# Antibody substitutions against a DUF1858 protein

A helical lysine, lying between two glutamates in sequence, marked one side of the site on this DUF1858 domain-containing protein from Mycoplasmatota. Beyond it ran a stretch rich in leucine, isoleucine and valine.

Target sequence: MTNISIHTSLAELIKTYPEIKEILLSLGYEKIESPLILKTVGRLMTLNKFSELNDISMEHLKNVFARHGFTLT

Starting antibody Fv: VH: EVQLVESGGGLVQPGGSLRLSCAASGFTDDLNLDHWVRQAPGKGLEWVGWIEWVELFTNYADSVKGRFTISADTSKNTAYLQMNSLRAEDTAVYYCARVDLRSWLSRDDKKPFEYWGQGTLVTVSS VL: DIQMTQSPSSLSASVGDRVTITCRASQDIKKFLAWYQQKPGKAPKLLIYSASILESGVPSRFSGSGSGTDFTLTISSLQPEDFATYYCQQYYSEHVTFGQGTKVEIK

Here is the predicted structure of the unmutated complex.
Amino acid sequence: MTNISIHTSLAELIKTYPEIKEILLSLGYEKIESPLILKTVGRLMTLNKFSELNDISMEHLKNVFARHGFTLT
Amino acid sequence: EVQLVESGGGLVQPGGSLRLSCAASGFTDDLNLDHWVRQAPGKGLEWVGWIEWVELFTNYADSVKGRFTISADTSKNTAYLQMNSLRAEDTAVYYCARVDLRSWLSRDDKKPFEYWGQGTLVTVSS
Amino acid sequence: DIQMTQSPSSLSASVGDRVTITCRASQDIKKFLAWYQQKPGKAPKLLIYSASILESGVPSRFSGSGSGTDFTLTISSLQPEDFATYYCQQYYSEHVTFGQGTKVEIK
């Protein structure tokens, strides 16, 4: 199990753990596929903000990430 | 009453310099990606570069890289295109265009906005 | 850079005709494609983004389709105000590129 912060930017998380991109795709965030969008808004977006902006409960998000070996803190 | 207004176009000799401005009004935050796009007389649209306003990162087309610089003054809500070492092939109408980055933060595809200015003519000629 | 190739370069059509314009990307851009309309002396106007989603205020006679490398703009029944030049644009890569344009003229 790998600990990751819900306050780290998506760009930083994906740089460190590329599989997080696939998790975000599975959650419906298809925009992450664009290098342009990742370069611009990927630095602004965090898992905390993703949960809030997309009406995904933090509990659901924690469960999805746990299935992939990540503990959200 | 969201508006983008370009200015600073004019006649300049080859090798010269010119600075274009894109003044924004009616916008309330800095979640923007501004593009410069040019159009040579009778030709199609050519992307020049972009600036994102949060960290002021830029990117440029290969045709202008090293000669053009994009910057922004957040206190004036104005982006700039500094054009150096101008060539005849840089003759064009220059547009600025804005994408609201909020449209890219959500999974929901309902909210892209794009705004364009009127364009400003740059003529590079002897 | 991703090259965008439009077909045809120009076409002549009558009011009421169905018009189809194609755009091909030199590599997979998923659905990150926009279509613009430009009238002489005016700035371009966004019609379609994400390959198929109409911008607010755009008439329903405009539609877009495709993903990957092959994309289509269709005008189901051409109106007098639709005589213009149309551009595709990819916003997948950090270097944005446009197609060369398709001029739609009155027959």

Every structure and outcome here was a computed view of the interface, not a laboratory measurement. Numbering ran sequentially along each chain. Antibody residues are marked heavy or light, and unmarked residues belong to the target. Each candidate was built on and compared with the incumbent, the best design so far.

## 1. Heavy W50N + W104V

Taken together, heavy W50N + W104V appeared to disfavor predicted binding strongly. Heavy Trp50 in CDR-H2 had covered Leu36, Lys39 and Thr40, whereas asparagine only grazed Leu36. In CDR-H3, heavy Val104 kept Ile37 and Val41 but lost Leu36. Removing both broad rings probably left this greasy patch poorly covered, and the starting design remained the incumbent.

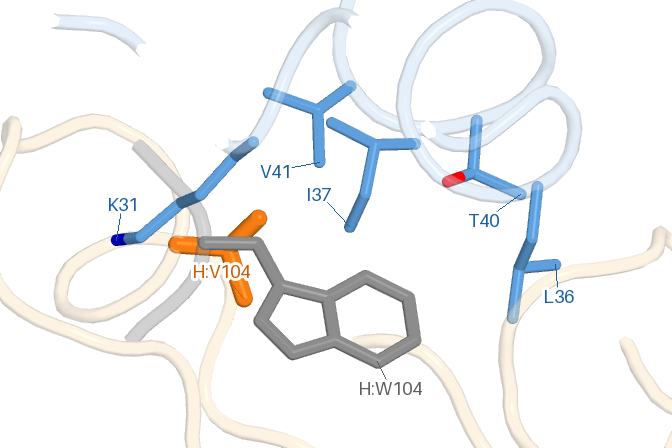
Heavy W104V near Leu36, Ile37 and Val41, with the old side chain gray, the new one orange and target residues blue. Dashes in these pictures mark polar contacts in a single prediction; the text follows the consensus of the predictions, so the two can differ.

## 2. Heavy L105H + S106D, light Y92R + S93D

Heavy L105H + S106D with light Y92R + S93D weakened the modelled interaction. Heavy His105 still met Val41, Met45 and Leu53, heavy Asp106 added a salt bridge to Lys31, and light Arg92 added a hydrogen bond to the Glu33 backbone. These contacts did not explain the setback, though burying polar histidine among hydrophobic residues may have been costly.

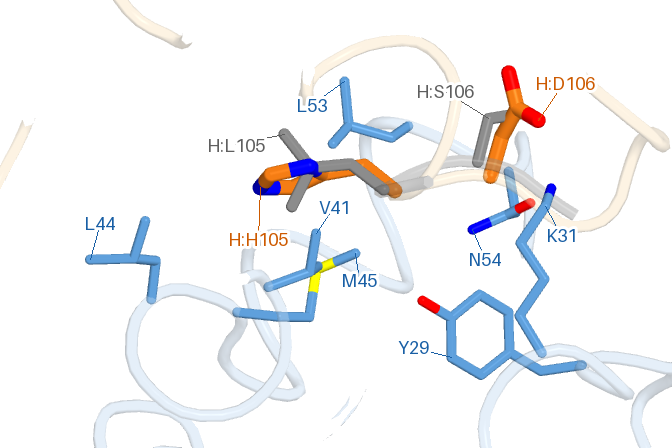
Heavy L105H + S106D near Lys31, Val41, Met45 and Leu53.

## 3. Heavy S106T, light E94V

Heavy S106T with light E94V was classed as neutral for predicted affinity. Heavy Thr106 kept serine's backbone hydrogen bond to Lys31, a bond needing no particular side chain. Light Val94 in CDR-L3 stayed against Lys39 and also touched Pro35. Neither substitution was carried forward.

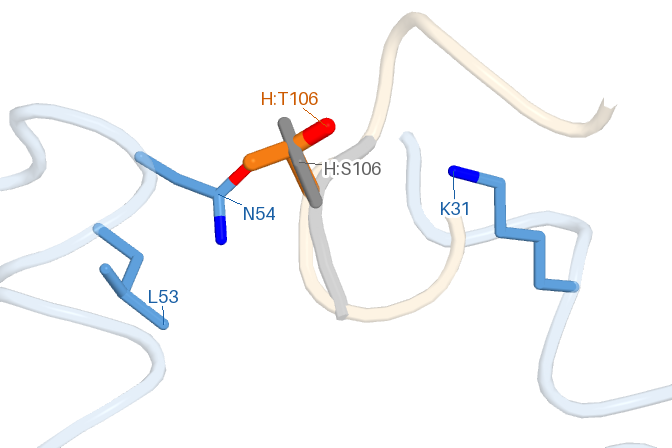
Heavy S106T near Lys31, Leu53 and Asn54.

## 4. Heavy V54Y, light Y92T

With heavy V54Y and light Y92T, expected engagement was greatly impaired. Heavy Tyr54 met Leu44, as valine had. Light Thr92 retained its backbone bonds to Ser34 and Leu36 but lost tyrosine's packing against Ser34 and Pro35, and light Phe32 left Ile37. Threonine was plausibly too short to cover the proline.

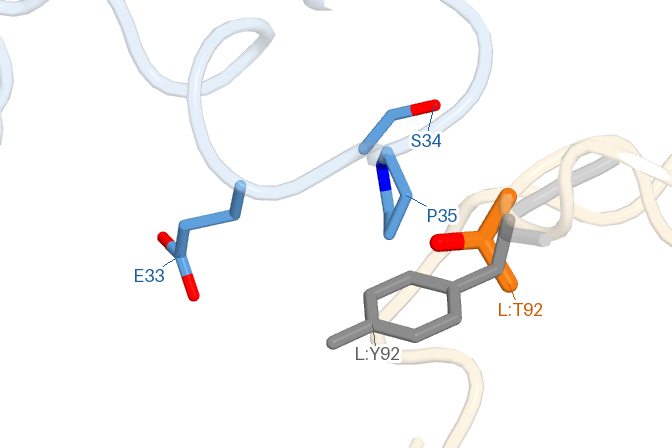
Light Y92T beside Glu33, Ser34 and Pro35.

## 5. Heavy L101G + S106G + R107S, light F32S

As a set, heavy L101G + S106G + R107S with light F32S appeared to disfavor predicted binding sharply. Heavy Arg107 had bonded to the Leu27 and Asn54 backbones while lying against Gly28, Tyr29, Phe50 and Ile56; serine reached only Asn54. Heavy Gly101 nearly lost Val41, and light Ser32 gave up phenylalanine's contacts with Lys31, Glu33, Ser34 and Ile37. With so much surface removed, no single loss could be blamed.

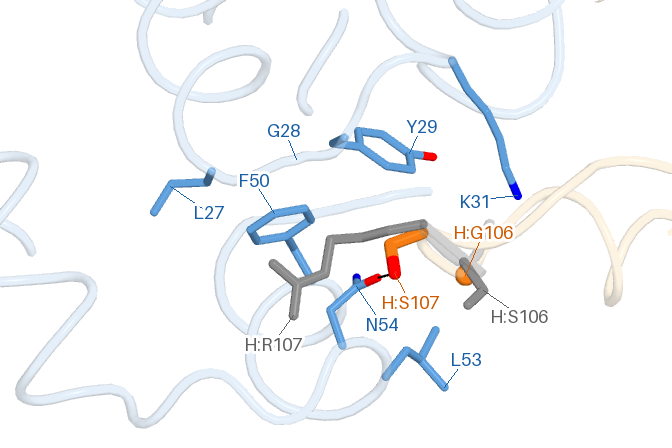
Heavy R107S + S106G near Leu27, Tyr29, Lys31, Phe50 and Asn54.

## 6. Heavy V54P + L105M

Heavy V54P + L105M strengthened the modelled interaction. Heavy Met105 kept leucine's contacts with Val41, Met45 and Leu53, added Leu44, and bonded through its backbone to Asn54. Heavy Pro54 stayed against Leu44, now joined by heavy Glu55. Flexible methionine may have fitted the hydrophobic surface better, or proline may have steadied CDR-H2. Both entered the new incumbent.

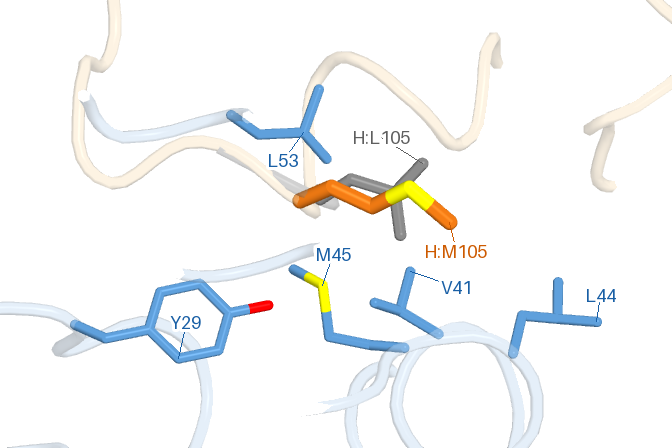
Heavy L105M near Val41, Leu44, Met45 and Leu53.

## 7. Heavy R107Q, light S93N

Heavy R107Q with light S93N was classed as reducing predicted affinity. Heavy Gln107 still lay against Gly28, Tyr29 and Asn54, but lost Phe50, Ile56 and arginine's side-chain bonds to the target backbone. Light Asn93, like serine, stayed peripheral, making glutamine's shorter reach the likelier cause.

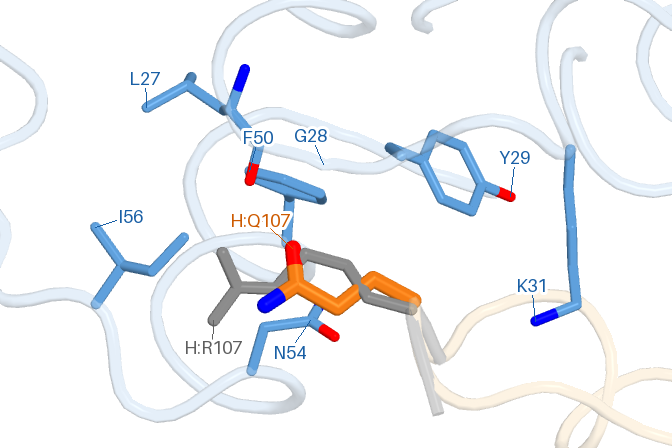
Heavy R107Q near Leu27, Tyr29, Phe50, Asn54 and Ile56.

## 8. Heavy E52D + P54G + E55I + F57Y

With heavy E52D + P54G + E55I + F57Y, expected engagement was impaired. Heavy Ile55 touched Arg43 but could not replace glutamate's salt bridge, and both it and heavy Gly54 lost Leu44. Heavy Asp52 settled against Thr40, while heavy Tyr57 kept the ring contact with Arg43. The lost charge pairing and leucine coverage probably both mattered.

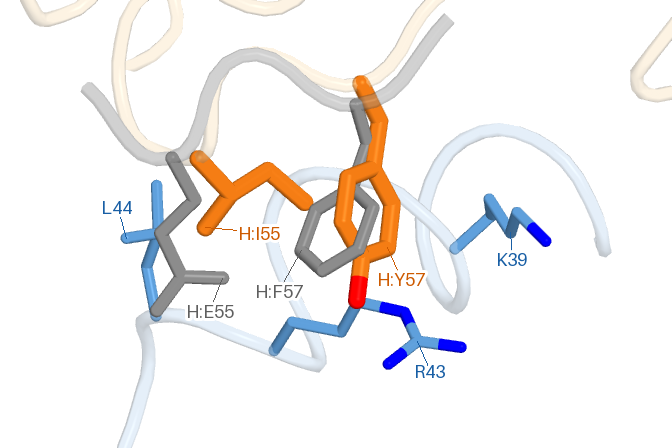
Heavy E55I + F57Y near Lys39, Arg43 and Leu44.

## 9. Heavy E52K + P54L

Taken together, heavy E52K + P54L appeared to disfavor predicted binding. Heavy Lys52 pressed against Thr40 and Leu44, which glutamate had only brushed. However, heavy Leu54 and Glu55 lost their close contact with Leu44, and heavy Met105 lost its bond to Asn54, partly undoing the arrangement seen with proline.

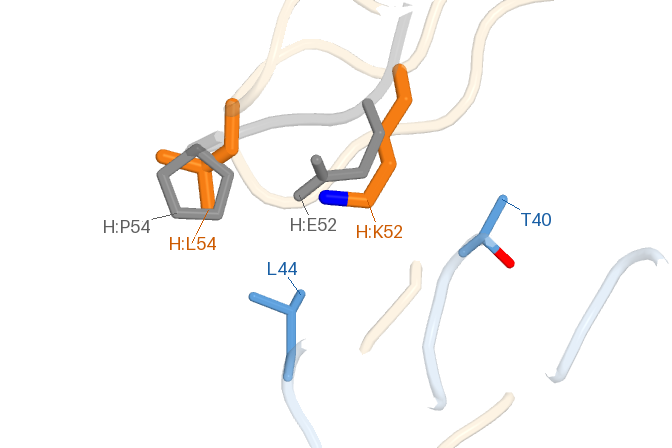
Heavy E52K + P54L beside Thr40 and Leu44.

## 10. Heavy E52W + R107L, light Y92E + E94W

Heavy E52W + R107L with light Y92E + E94W greatly weakened the modelled interaction. Heavy Trp52 reached Thr40, Val41 and Leu44, but heavy Leu33 and Leu101 lost contact there, suggesting crowding. Heavy Leu107 kept much of arginine's packing without its side-chain hydrogen bonds. Light Glu92 lost the backbone bonds to Ser34 and Leu36, and light Trp94 traded Pro35 for Leu36.

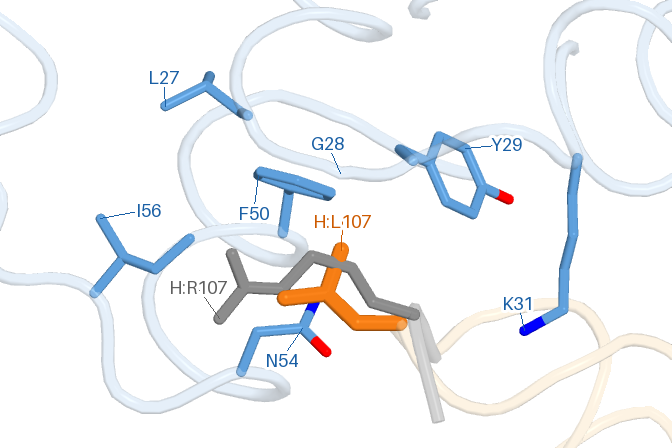
Heavy R107L near Leu27, Tyr29, Phe50 and Asn54.

## 11. Heavy S103Y + W104V + R107S + D109E

Heavy S103Y + W104V + R107S + D109E was classed as sharply reducing predicted affinity. Heavy Tyr103 preserved the backbone bond to Lys31, but heavy Glu109 lost aspartate's salt bridge to it. Heavy Val104 again missed Leu36, and heavy Ser107 again reached only Asn54. These repeated losses suggested that both positions needed large side chains.

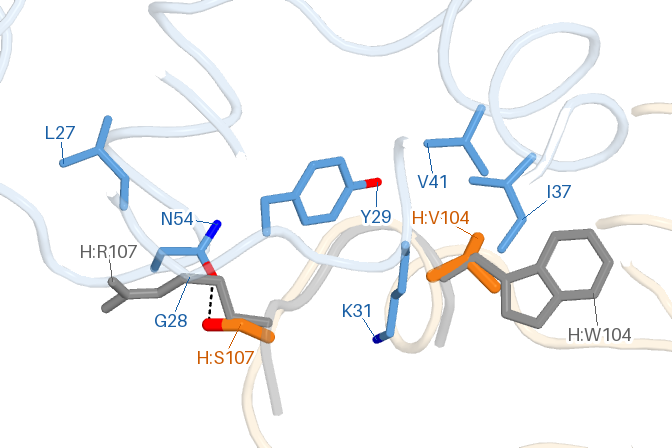
Heavy R107S + W104V near Tyr29, Ile37, Val41 and Asn54.

## 12. Heavy L33I, light F32L

With heavy L33I and light F32L, expected engagement was greatly impaired. Heavy Ile33 in CDR-H1 loosened leucine's contact with Thr40. Light Leu32 in CDR-L1 kept Ser34 but lost Lys31, Glu33 and Ile37, which a new salt bridge from light Lys30 to Glu33 did not offset. Hydrophobicity without the original shapes seemed insufficient.

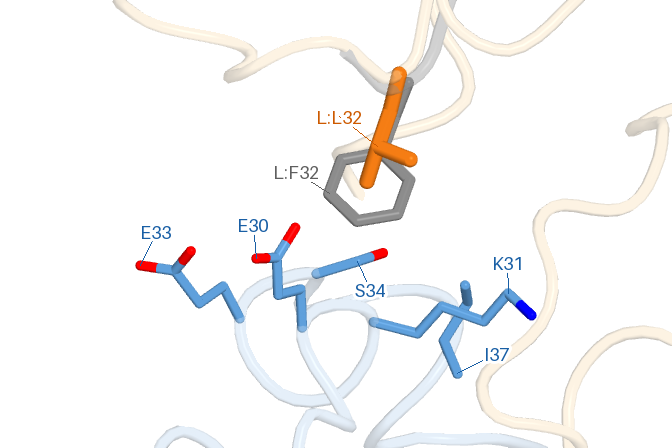
Light F32L near Lys31, Glu33, Ser34 and Ile37.

## 13. Heavy L101F, light K31R + S93R + E94W

As a set, heavy L101F with light K31R + S93R + E94W appeared to disfavor predicted binding strongly. Heavy Phe101 spread from Val41 to Thr40 and Leu44, light Arg93 reached Pro35, and light Trp94 added Leu36. Light Arg31 kept the salt bridge to Glu30. Yet heavy Trp50 lost Leu36 and heavy Glu55 lost its salt bridge to Arg43, so the added bulk may have displaced established contacts.

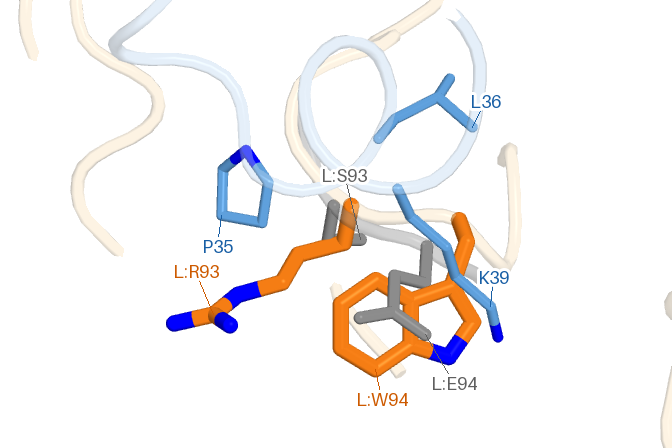
Light E94W + S93R beside Pro35, Leu36 and Lys39.

## 14. Heavy L33M + P54Q, light Y91F + S93P

Heavy L33M + P54Q with light Y91F + S93P greatly weakened the modelled interaction. Heavy Met33 added Leu36 and heavy Gln54 kept Leu44, but heavy Trp50 left Lys39 and heavy Glu55 left Leu44. Light Phe91 lost the backbone bond to Ser34, perhaps because neighboring light Pro93 reshaped CDR-L3.

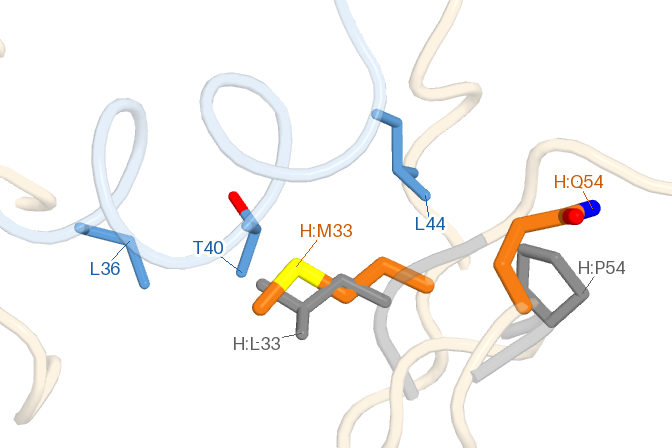
Heavy L33M + P54Q near Leu36, Thr40 and Leu44.

## 15. Heavy S103D + S106T + D108G + K110A

Heavy S103D + S106T + D108G + K110A was classed as enhancing predicted affinity. Heavy Asp103 and Thr106 kept their backbone bonds to Lys31, heavy Gly108 lost its own, and heavy Ala110 touched Lys31 where lysine had made no stable contact. Salt bridges from heavy Asp109 to Lys31 and light Lys31 to Glu30 disappeared. The contacts did not explain the gain, though removing a positive charge near the target's lysine may have helped. All four substitutions were kept.

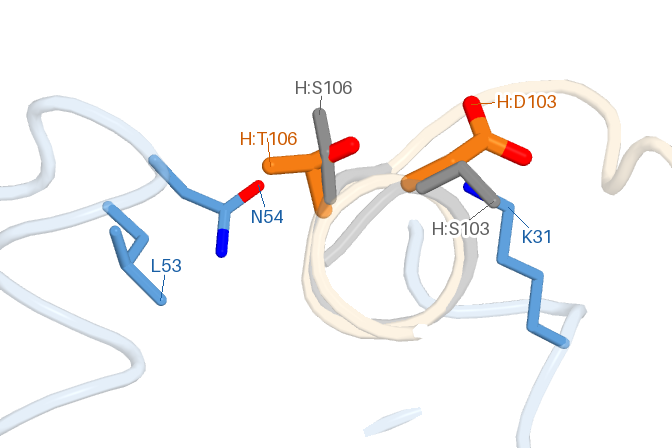
Heavy S106T + S103D near Lys31, Leu53 and Asn54.

## The resulting design and what the target favored

Candidate 15 was the best overall, carrying heavy V54P + S103D + L105M + S106T + D108G + K110A with the light chain unchanged. It was predicted to bind far better than the start, with a confidently modelled interface.

Final Fv: VH: EVQLVESGGGLVQPGGSLRLSCAASGFTDDLNLDHWVRQAPGKGLEWVGWIEWPELFTNYADSVKGRFTISADTSKNTAYLQMNSLRAEDTAVYYCARVDLRDWMTRGDAKPFEYWGQGTLVTVSS VL: DIQMTQSPSSLSASVGDRVTITCRASQDIKKFLAWYQQKPGKAPKLLIYSASILESGVPSRFSGSGSGTDFTLTISSLQPEDFATYYCQQYYSEHVTFGQGTKVEIK

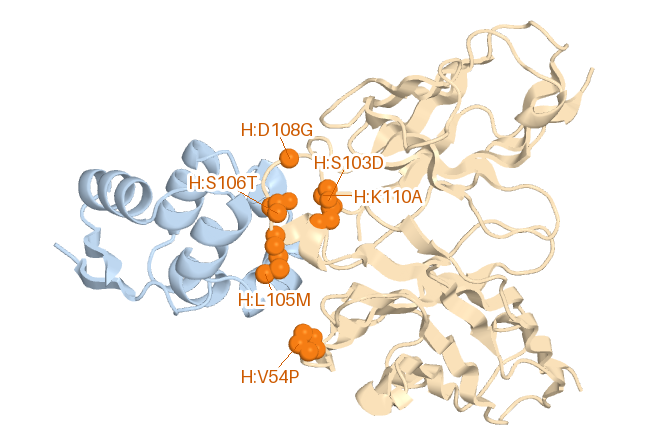
The final complex, with the target pale blue, the antibody pale orange and side chains differing from the start as orange spheres.

Because substitutions always came in groups, individual preferences remained inferences. The predictions favored broad aromatic cover from heavy Trp50 and Trp104 around Leu36, light Phe32 against Ser34 and Ile37, and light Tyr92 against Pro35. They favored leucine at heavy 33 and 101, flexible methionine at heavy 105 against Val41, Met45 and Leu53, and proline at heavy 54 beside Leu44.

Among polar contacts, they favored heavy Arg107 for its reach and backbone-binding tip, and an acid at heavy 55 opposite Arg43. Lys31 seemed best held by CDR-H3 backbone bonds with small side chains nearby, and salt bridges to it appeared dispensable. The predictions argued against shrinking the aromatics or arginine, placing a polar residue at heavy 105, or adding bulk around Leu36, Thr40 and Leu44.